The target is an FAD-dependent oxidoreductase from an Actinomycetes bacterium, possibly a single domain of it.

Target sequence: MFIAGGIGITVFRCMLRYIADEQLQYRVTLVYSNRDRESAAFLDELIELEQVNANLQLVLTMTNDPAWDGESRRIDAELLRDHLGDELQSFTHLIAGPPAMVDGVVGTLHAVGVPEEQLRPSRFSGY

Starting minibinder sequence: QSSSEELQKLVEKYWKLMQEALKSGDIERLEKPGLEMFKELIKVVEENEEKPAAVQMESEGSLVRLMLSPGNIVLVFVDN

The predicted pose of the binder on its target:
């Protein structure tokens, strides 16, 4: 069902379950971007988790769904700032991936106010 | 920042493990290395009382972002 989109959300679902099973005291924000509601794996399960977990905040964005009246932007630093406030600038950003993607993300984060000392690029050439 | 370097090495280690698991075509094989990465990242953040950390990975047009701080977790997933 989700081979193209499955790596991150499958892992995140397991992480959320682990947090609940171990009763860890975290505020958790899941930002979940999909083209449309029909392509969003596990959406109903995640919505139900938010309803029963006061520490879970779900930020859903559907980038190409005319019937969706919530968030519709692509995820970038501005979307994260709007939902997370100043916490974005307090993170150390570990950025891993192809060199062109890493360079682009570093430049974007720097332009929106993340200090350079909080950017930790790791370039995985040869994948 | 010693903890940031440790976090980066952990991400690189588990990224390789997850890419090997992904080659099998069985996405459920990603769950164990992903959970192990999460446990180790949390441990580093909590033990060192360091600045919050964000981890971002991209594979096959999908973006995975994990932001960690003492008491706060932000998970970001982008499906292309």

Every structure and every reported effect here comes from a computed prediction of the interface, not from measurement.

The mutation p.Arg65Asp replaces an arginine in the binder's second strand that contacts target Leu80 and hydrogen-bonds to target His93. How does it affect the predicted favourability of binding?

It goes down, so the starting design remains the running best. The variant cannot be placed reliably on the target. A short, negatively charged side chain may be poorly suited beside the hydrophobic Leu80.

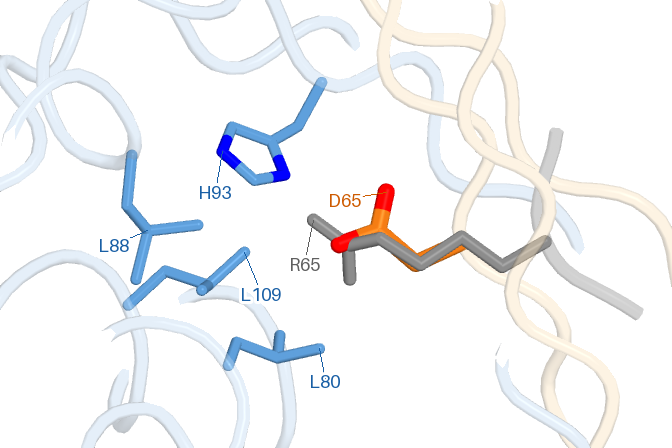
The p.Arg65Asp mutation near target Leu80 and His93, with the old side chain gray, the new one orange and target residues blue. Throughout, dashed lines are the polar contacts of just the one model drawn; the text goes by what most predictions agree on, which may be fewer bonds.

In the binder's second helix, p.Ile27Leu and p.Leu35Glu replace residues resting on target Gly6 and Tyr18, respectively. Which is predicted to bind more strongly, the variant or the running best?

The running best. The variant's binding position is uncertain. Putting a charge against Tyr18's ring could be costly, but the mutations cannot be judged separately.

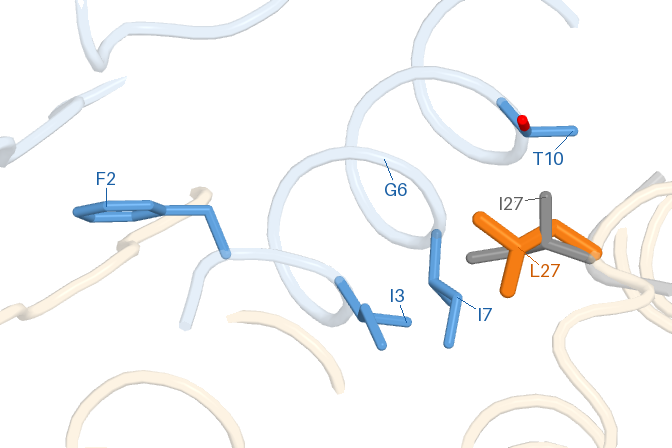
The p.Ile27Leu mutation near target Ile3, Gly6 and Ile7.

With p.Leu7Val, a side chain in the binder's first helix that meets target Leu94 becomes shorter. Is this expected to strengthen, weaken or preserve binding?

Preserve it, and a tie leaves the running best unchanged. Valine only grazes Leu94, but binder Ser4 now contacts that residue, perhaps compensating.

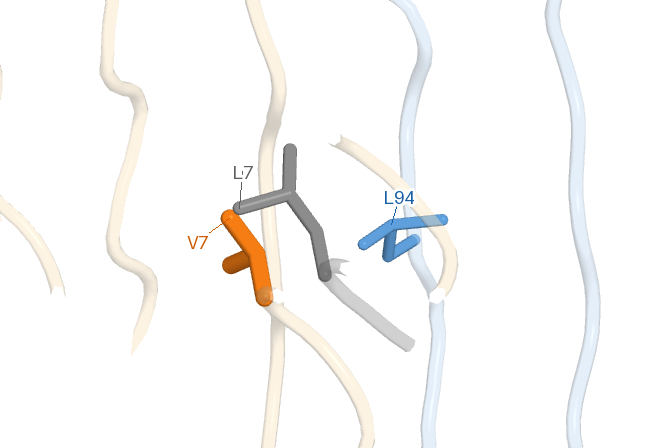
The p.Leu7Val mutation beside target Leu94.

In the binder's first strand, p.Ala54Gly alters a residue that touches target His93 and forms backbone hydrogen bonds with target Thr92 and Leu94. What happens to the computed favourability of binding?

It is essentially unaffected. Glycine keeps only faint contact with Thr92 and Leu94, and the contacts do not explain why this is tolerated.

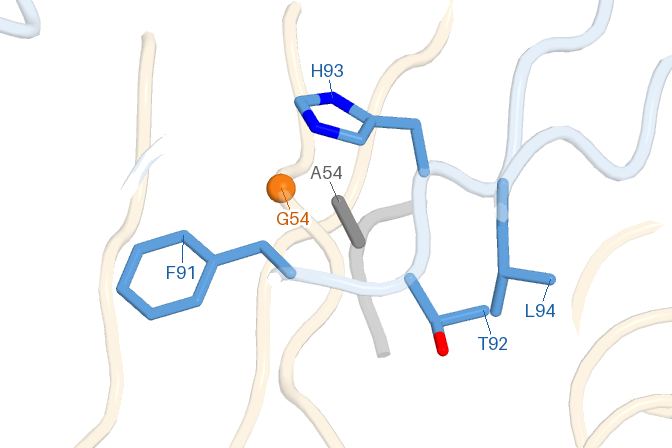
The p.Ala54Gly mutation alongside target Thr92, His93 and Leu94.

The mutation p.Arg65Gln removes the binder arginine that contacts target Leu80 and hydrogen-bonds to His93. How does the variant rank against the running best in predicted strength?

They look equivalent. Glutamine merely brushes target Phe12 and His93. Arginine's contacts therefore seem dispensable, and aspartate's trouble more likely lies in its negative charge or shorter reach.

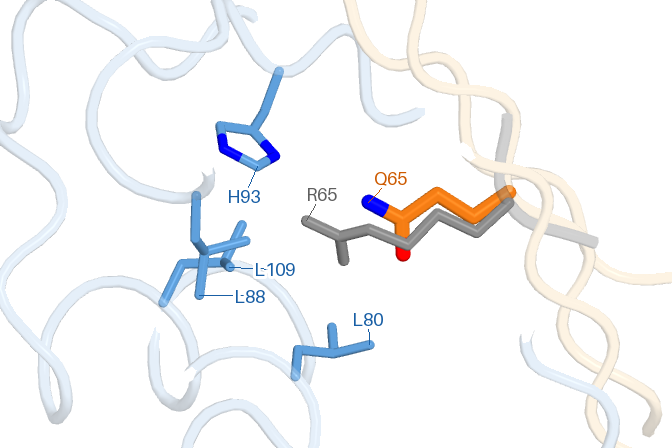
The p.Arg65Gln mutation near target Leu80 and His93.

In the binder's second helix, p.Glu31Trp puts a large aromatic group where glutamate touches target Thr10 and Cys14. By your best estimate, is binding strengthened, weakened or preserved?

Preserved, according to the prediction. Tryptophan keeps Cys14 but loses Thr10, suggesting that this site accepts bulk without rewarding it.

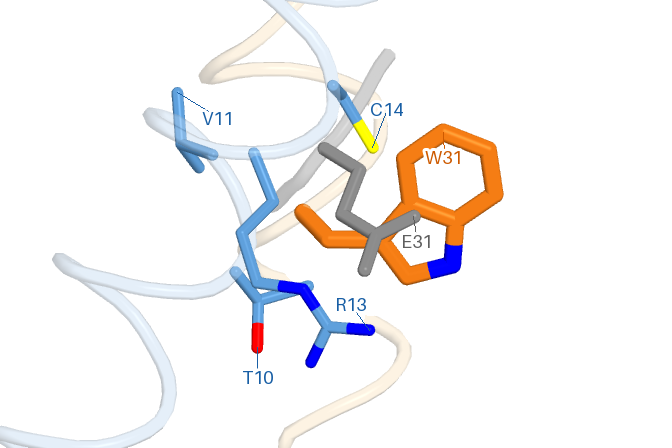
The p.Glu31Trp mutation near target Thr10 and Cys14.

The mutations p.Asn72Ala and p.Val76Met lie in the binder's third strand, where asparagine hydrogen-bonds to target Arg27 and valine sits against target Val31 and Ile75. How does the modelled favourability of binding respond?

It stays about level. Alanine touches Arg27 without the hydrogen bond, while methionine keeps valine's partners and adds target Leu80. Both mutations may be neutral, or their effects may cancel.

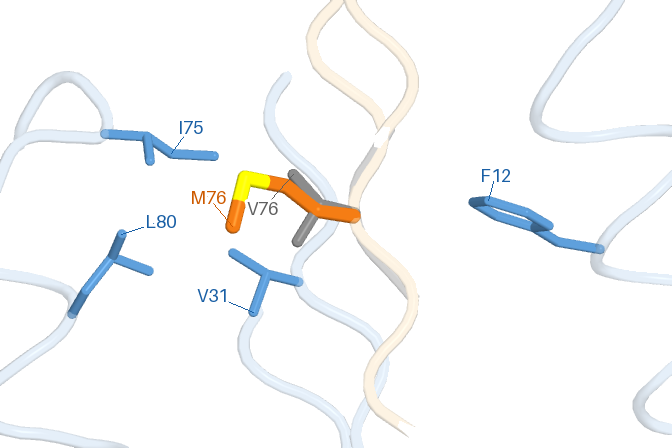
The p.Val76Met mutation among target Val31, Ile75 and Leu80.

In the binder's second helix, p.Glu46Lys reverses the charge of a residue hydrogen-bonded to target Tyr26. Is the variant or the running best the stronger predicted binder?

Neither. Lysine hardly reaches Tyr26, so that hydrogen bond probably contributes little, as is common where water competes for polar groups.

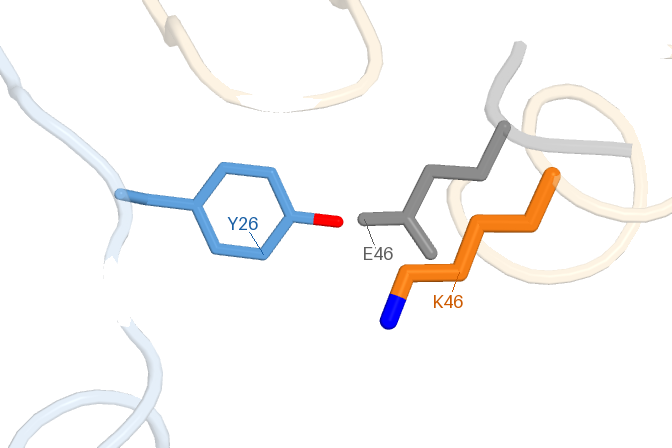
The p.Glu46Lys mutation beside target Tyr26.

With p.Ser69Phe, a ring replaces a serine in the binder's second strand that only skims target Tyr26 and Phe91. Would you expect binding to be strengthened, weakened or preserved?

Preserved, by this estimate. The ring settles against Phe91, yet the added hydrophobic contact brings no evident benefit.

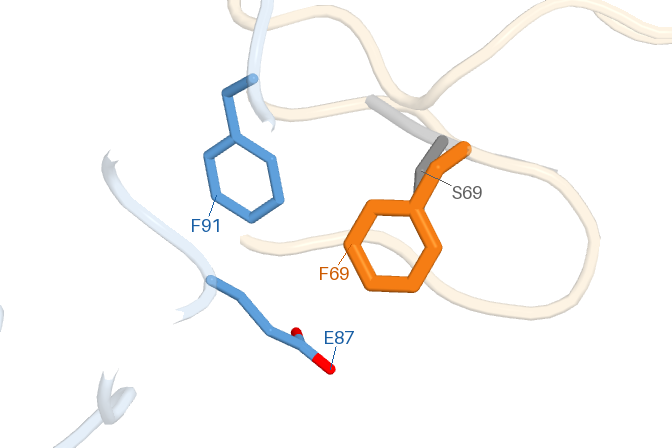
The p.Ser69Phe mutation near target Glu87 and Phe91.

The mutation p.Glu60Leu alters a binder loop residue with no consistent target contact. How is the predicted favourability of binding affected?

It goes down, and the variant has no dependable placement. No direct contact explains this, though an exposed loop may be better served by a charged residue than a greasy one.

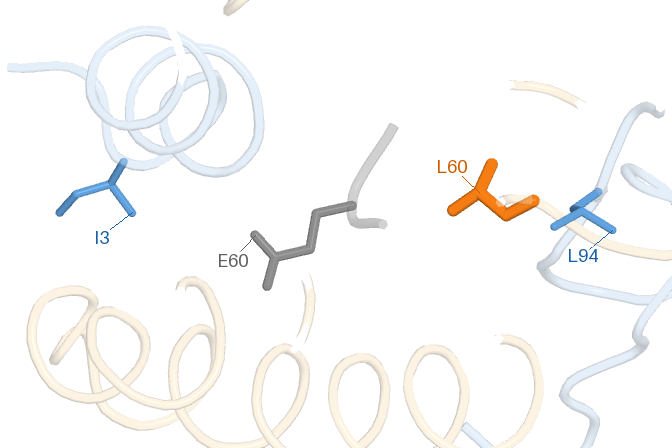
The p.Glu60Leu mutation, overlaid on the earlier design's pose, with target Ile3 and Leu94.

In the binder's third strand, p.Asn72Gln lengthens the side chain that hydrogen-bonds to target Arg27. Which ranks higher for predicted binding, the variant or the running best?

They are about even. Glutamine makes only glancing contact with target Tyr26 and Arg27. Together with the alanine-containing variant, this suggests the hydrogen bond is optional.

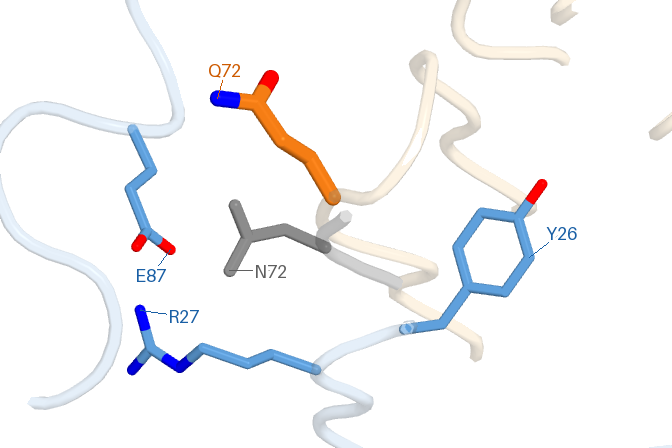
The p.Asn72Gln mutation near target Tyr26 and Arg27.

In the binder's second strand, p.Met67Phe replaces a methionine lying against target Phe91. Does the calculation point to strengthened, weakened or preserved binding?

Greatly strengthened, and this variant becomes the running best. Phenylalanine keeps Phe91 and adds target Leu84, while binder Trp15 and Lys16 gain contacts with target Ala96 and Phe124, respectively. A broad, rigid ring probably fills the hydrophobic patch better than flexible methionine.

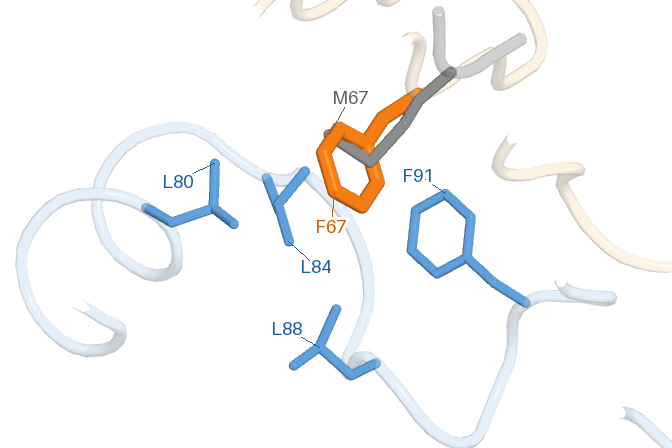
The p.Met67Phe mutation among target Leu80, Leu84, Leu88 and Phe91.

The mutation p.Val76Ile enlarges a side chain in the binder's third strand that now rests on target Val31. What does it do to the computed favourability of binding?

It falls sharply, and the mutation is dropped. Isoleucine keeps Val31 and adds target Ile75 and Leu80, so extra contact is no guarantee of improvement. Methionine was tolerated here in a double mutant of the starting design; isoleucine's stiffer, branched shape may fit less easily, especially with binder Phe67 present.

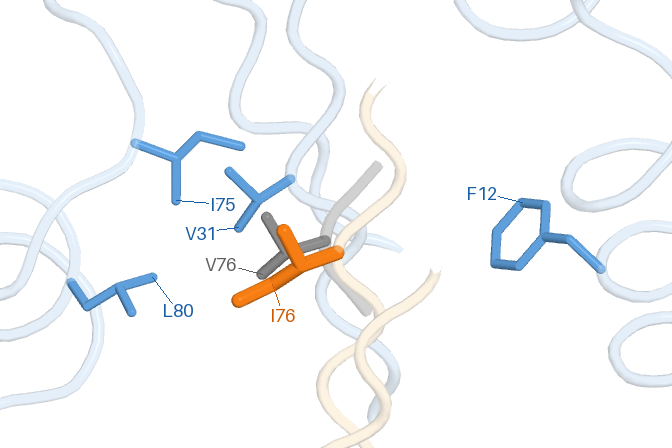
The p.Val76Ile mutation among target Val31, Ile75 and Leu80.

Next come p.Phe38Tyr and p.Ile73Leu. Binder Phe38, in the second helix, contacts target Met15, Tyr18 and Ile19. Binder Ile73, in the third strand, touches target Tyr26 and Val28 and pairs its backbone with Arg27 and Thr29. Is the variant or the running best predicted to bind more strongly?

The running best, by a wide margin, and no trustworthy arrangement emerges for the variant. Tyrosine may bury a hydroxyl among hydrophobic groups, and leucine favors strands less than isoleucine does; either or both could be responsible.

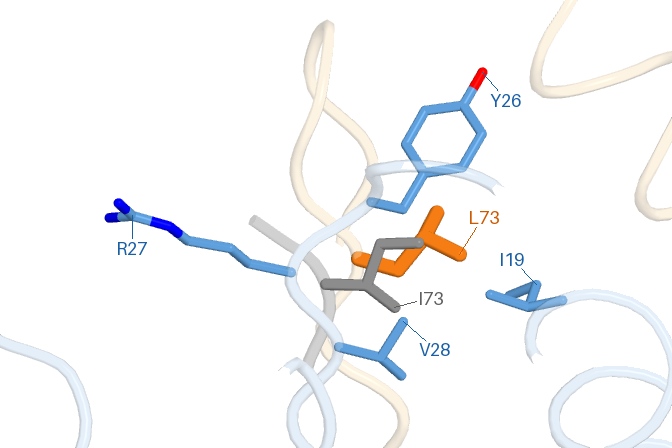
The p.Ile73Leu mutation beside target Tyr26, Arg27 and Val28.

Near the end of the binder's third strand, p.Val78Gln replaces a valine touching target Ser33 and Ile75. What is your estimate: stronger, weaker or unchanged binding?

Stronger, by this estimate, and the variant becomes the running best. Glutamine keeps the same partners, and binder Asn72 hydrogen-bonds to target Arg27 again. These contacts offer no clear explanation, though a polar tip may suit the strand's end.

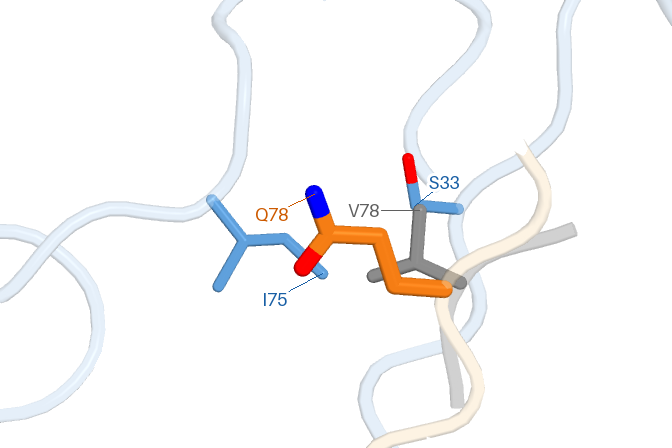
The p.Val78Gln mutation beside target Ser33 and Ile75.

The mutations p.Ser4Ile and p.Phe77Tyr arrive together. Binder Ser4, in the first helix, just brushes target Leu94 and Arg120. Binder Phe77, in the third strand, contacts target Gly8, Ile9, Phe12, Leu30 and Tyr32 and pairs its backbone with Val31 and Ser33. How does the predicted favourability of binding change?

It goes up, and both mutations join the running best. Isoleucine leans on Arg120. Tyrosine retains Gly8, Tyr32 and the backbone pairing, loses the other contacts, and hydrogen-bonds to the backbone of target Gly5. Either the added nonpolar surface or the satisfied hydroxyl could account for the gain.

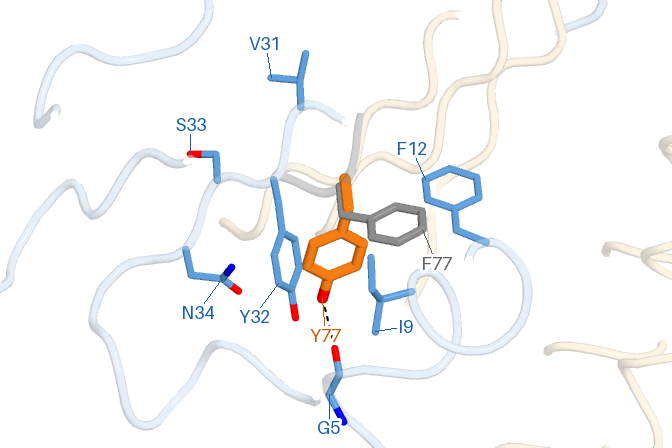
The p.Phe77Tyr mutation near target Gly5, Phe12 and Tyr32.

With p.Ala53Glu and p.Gln78Asn, the binder changes a first-strand alanine in faint contact with target Phe91 and Thr92, and the glutamine against target Ser33 and Ile75. How do the variant and the running best compare in modelled strength?

The running best appears much stronger and is kept. Glutamate still scarcely meets its neighbors, while asparagine retains both partners and adds a hydrogen bond to Ser33. Charge near Phe91 or asparagine's weak preference for strands might be responsible, but neither mutation is isolated.

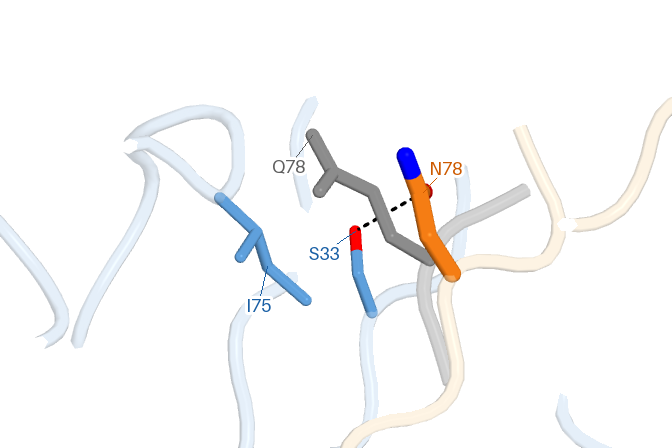
The p.Gln78Asn mutation beside target Ser33 and Ile75.

In the binder's first helix, p.Leu22Met replaces a leucine resting on target Ile7. Is it expected to strengthen, weaken or preserve binding?

Preserve it, so the running best stands. Methionine keeps Ile7 and extends to target Ile3 and Ala4, suggesting that leucine already supplies the useful hydrophobic contact.

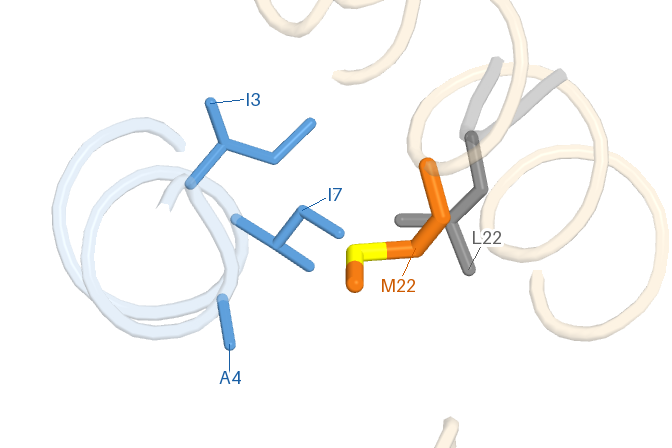
The p.Leu22Met mutation near target Ile3, Ala4 and Ile7.

The best design overall carries p.Ser4Ile, p.Met67Phe, p.Phe77Tyr and p.Val78Gln. It is predicted to bind far better than the starting design, with a confidently modelled interface.

Final sequence: QSSIEELQKLVEKYWKLMQEALKSGDIERLEKPGLEMFKELIKVVEENEEKPAAVQMESEGSLVRLFLSPGNIVLVYQDN

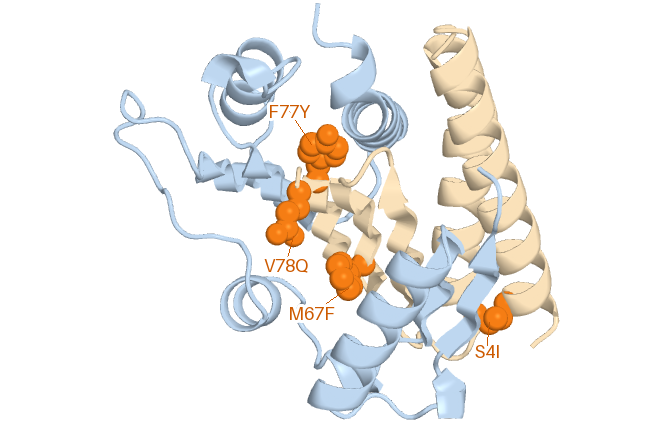
The whole final complex, with the target pale blue, the binder pale orange and side chains that differ from the start as orange spheres.

For this target, the predictions favor a binder whose strands pair with the target's, through binder Ala54 and Gln56 along target Thr92 to Ala96, and binder Ile73, Leu75, Tyr77 and Asp79 along target Arg27 to Ser33. Hydrophobic side chains fill in around them, with binder Phe38 against target Met15, Tyr18 and Ile19, and binder Trp15 against target Pro98, Phe124 and Tyr127.

The clearest preference is for phenylalanine at binder position 67, against target Leu84, Leu88 and Phe91. The predictions also favor glutamine at 78, valine over isoleucine at 76, and isoleucine at 4 together with a tyrosine at 77 that reaches the target's backbone.

They argue against aspartate at binder position 65, leucine at 60, and the combinations of Leu27 with Glu35, Tyr38 with Leu73, and Glu53 with Asn78. The side-chain hydrogen bonds at binder positions 46, 65 and 72 appear expendable, and extra contact at 22 or 69 earns nothing evident. Fit at particular sites seems to matter more than simply touching more of the target.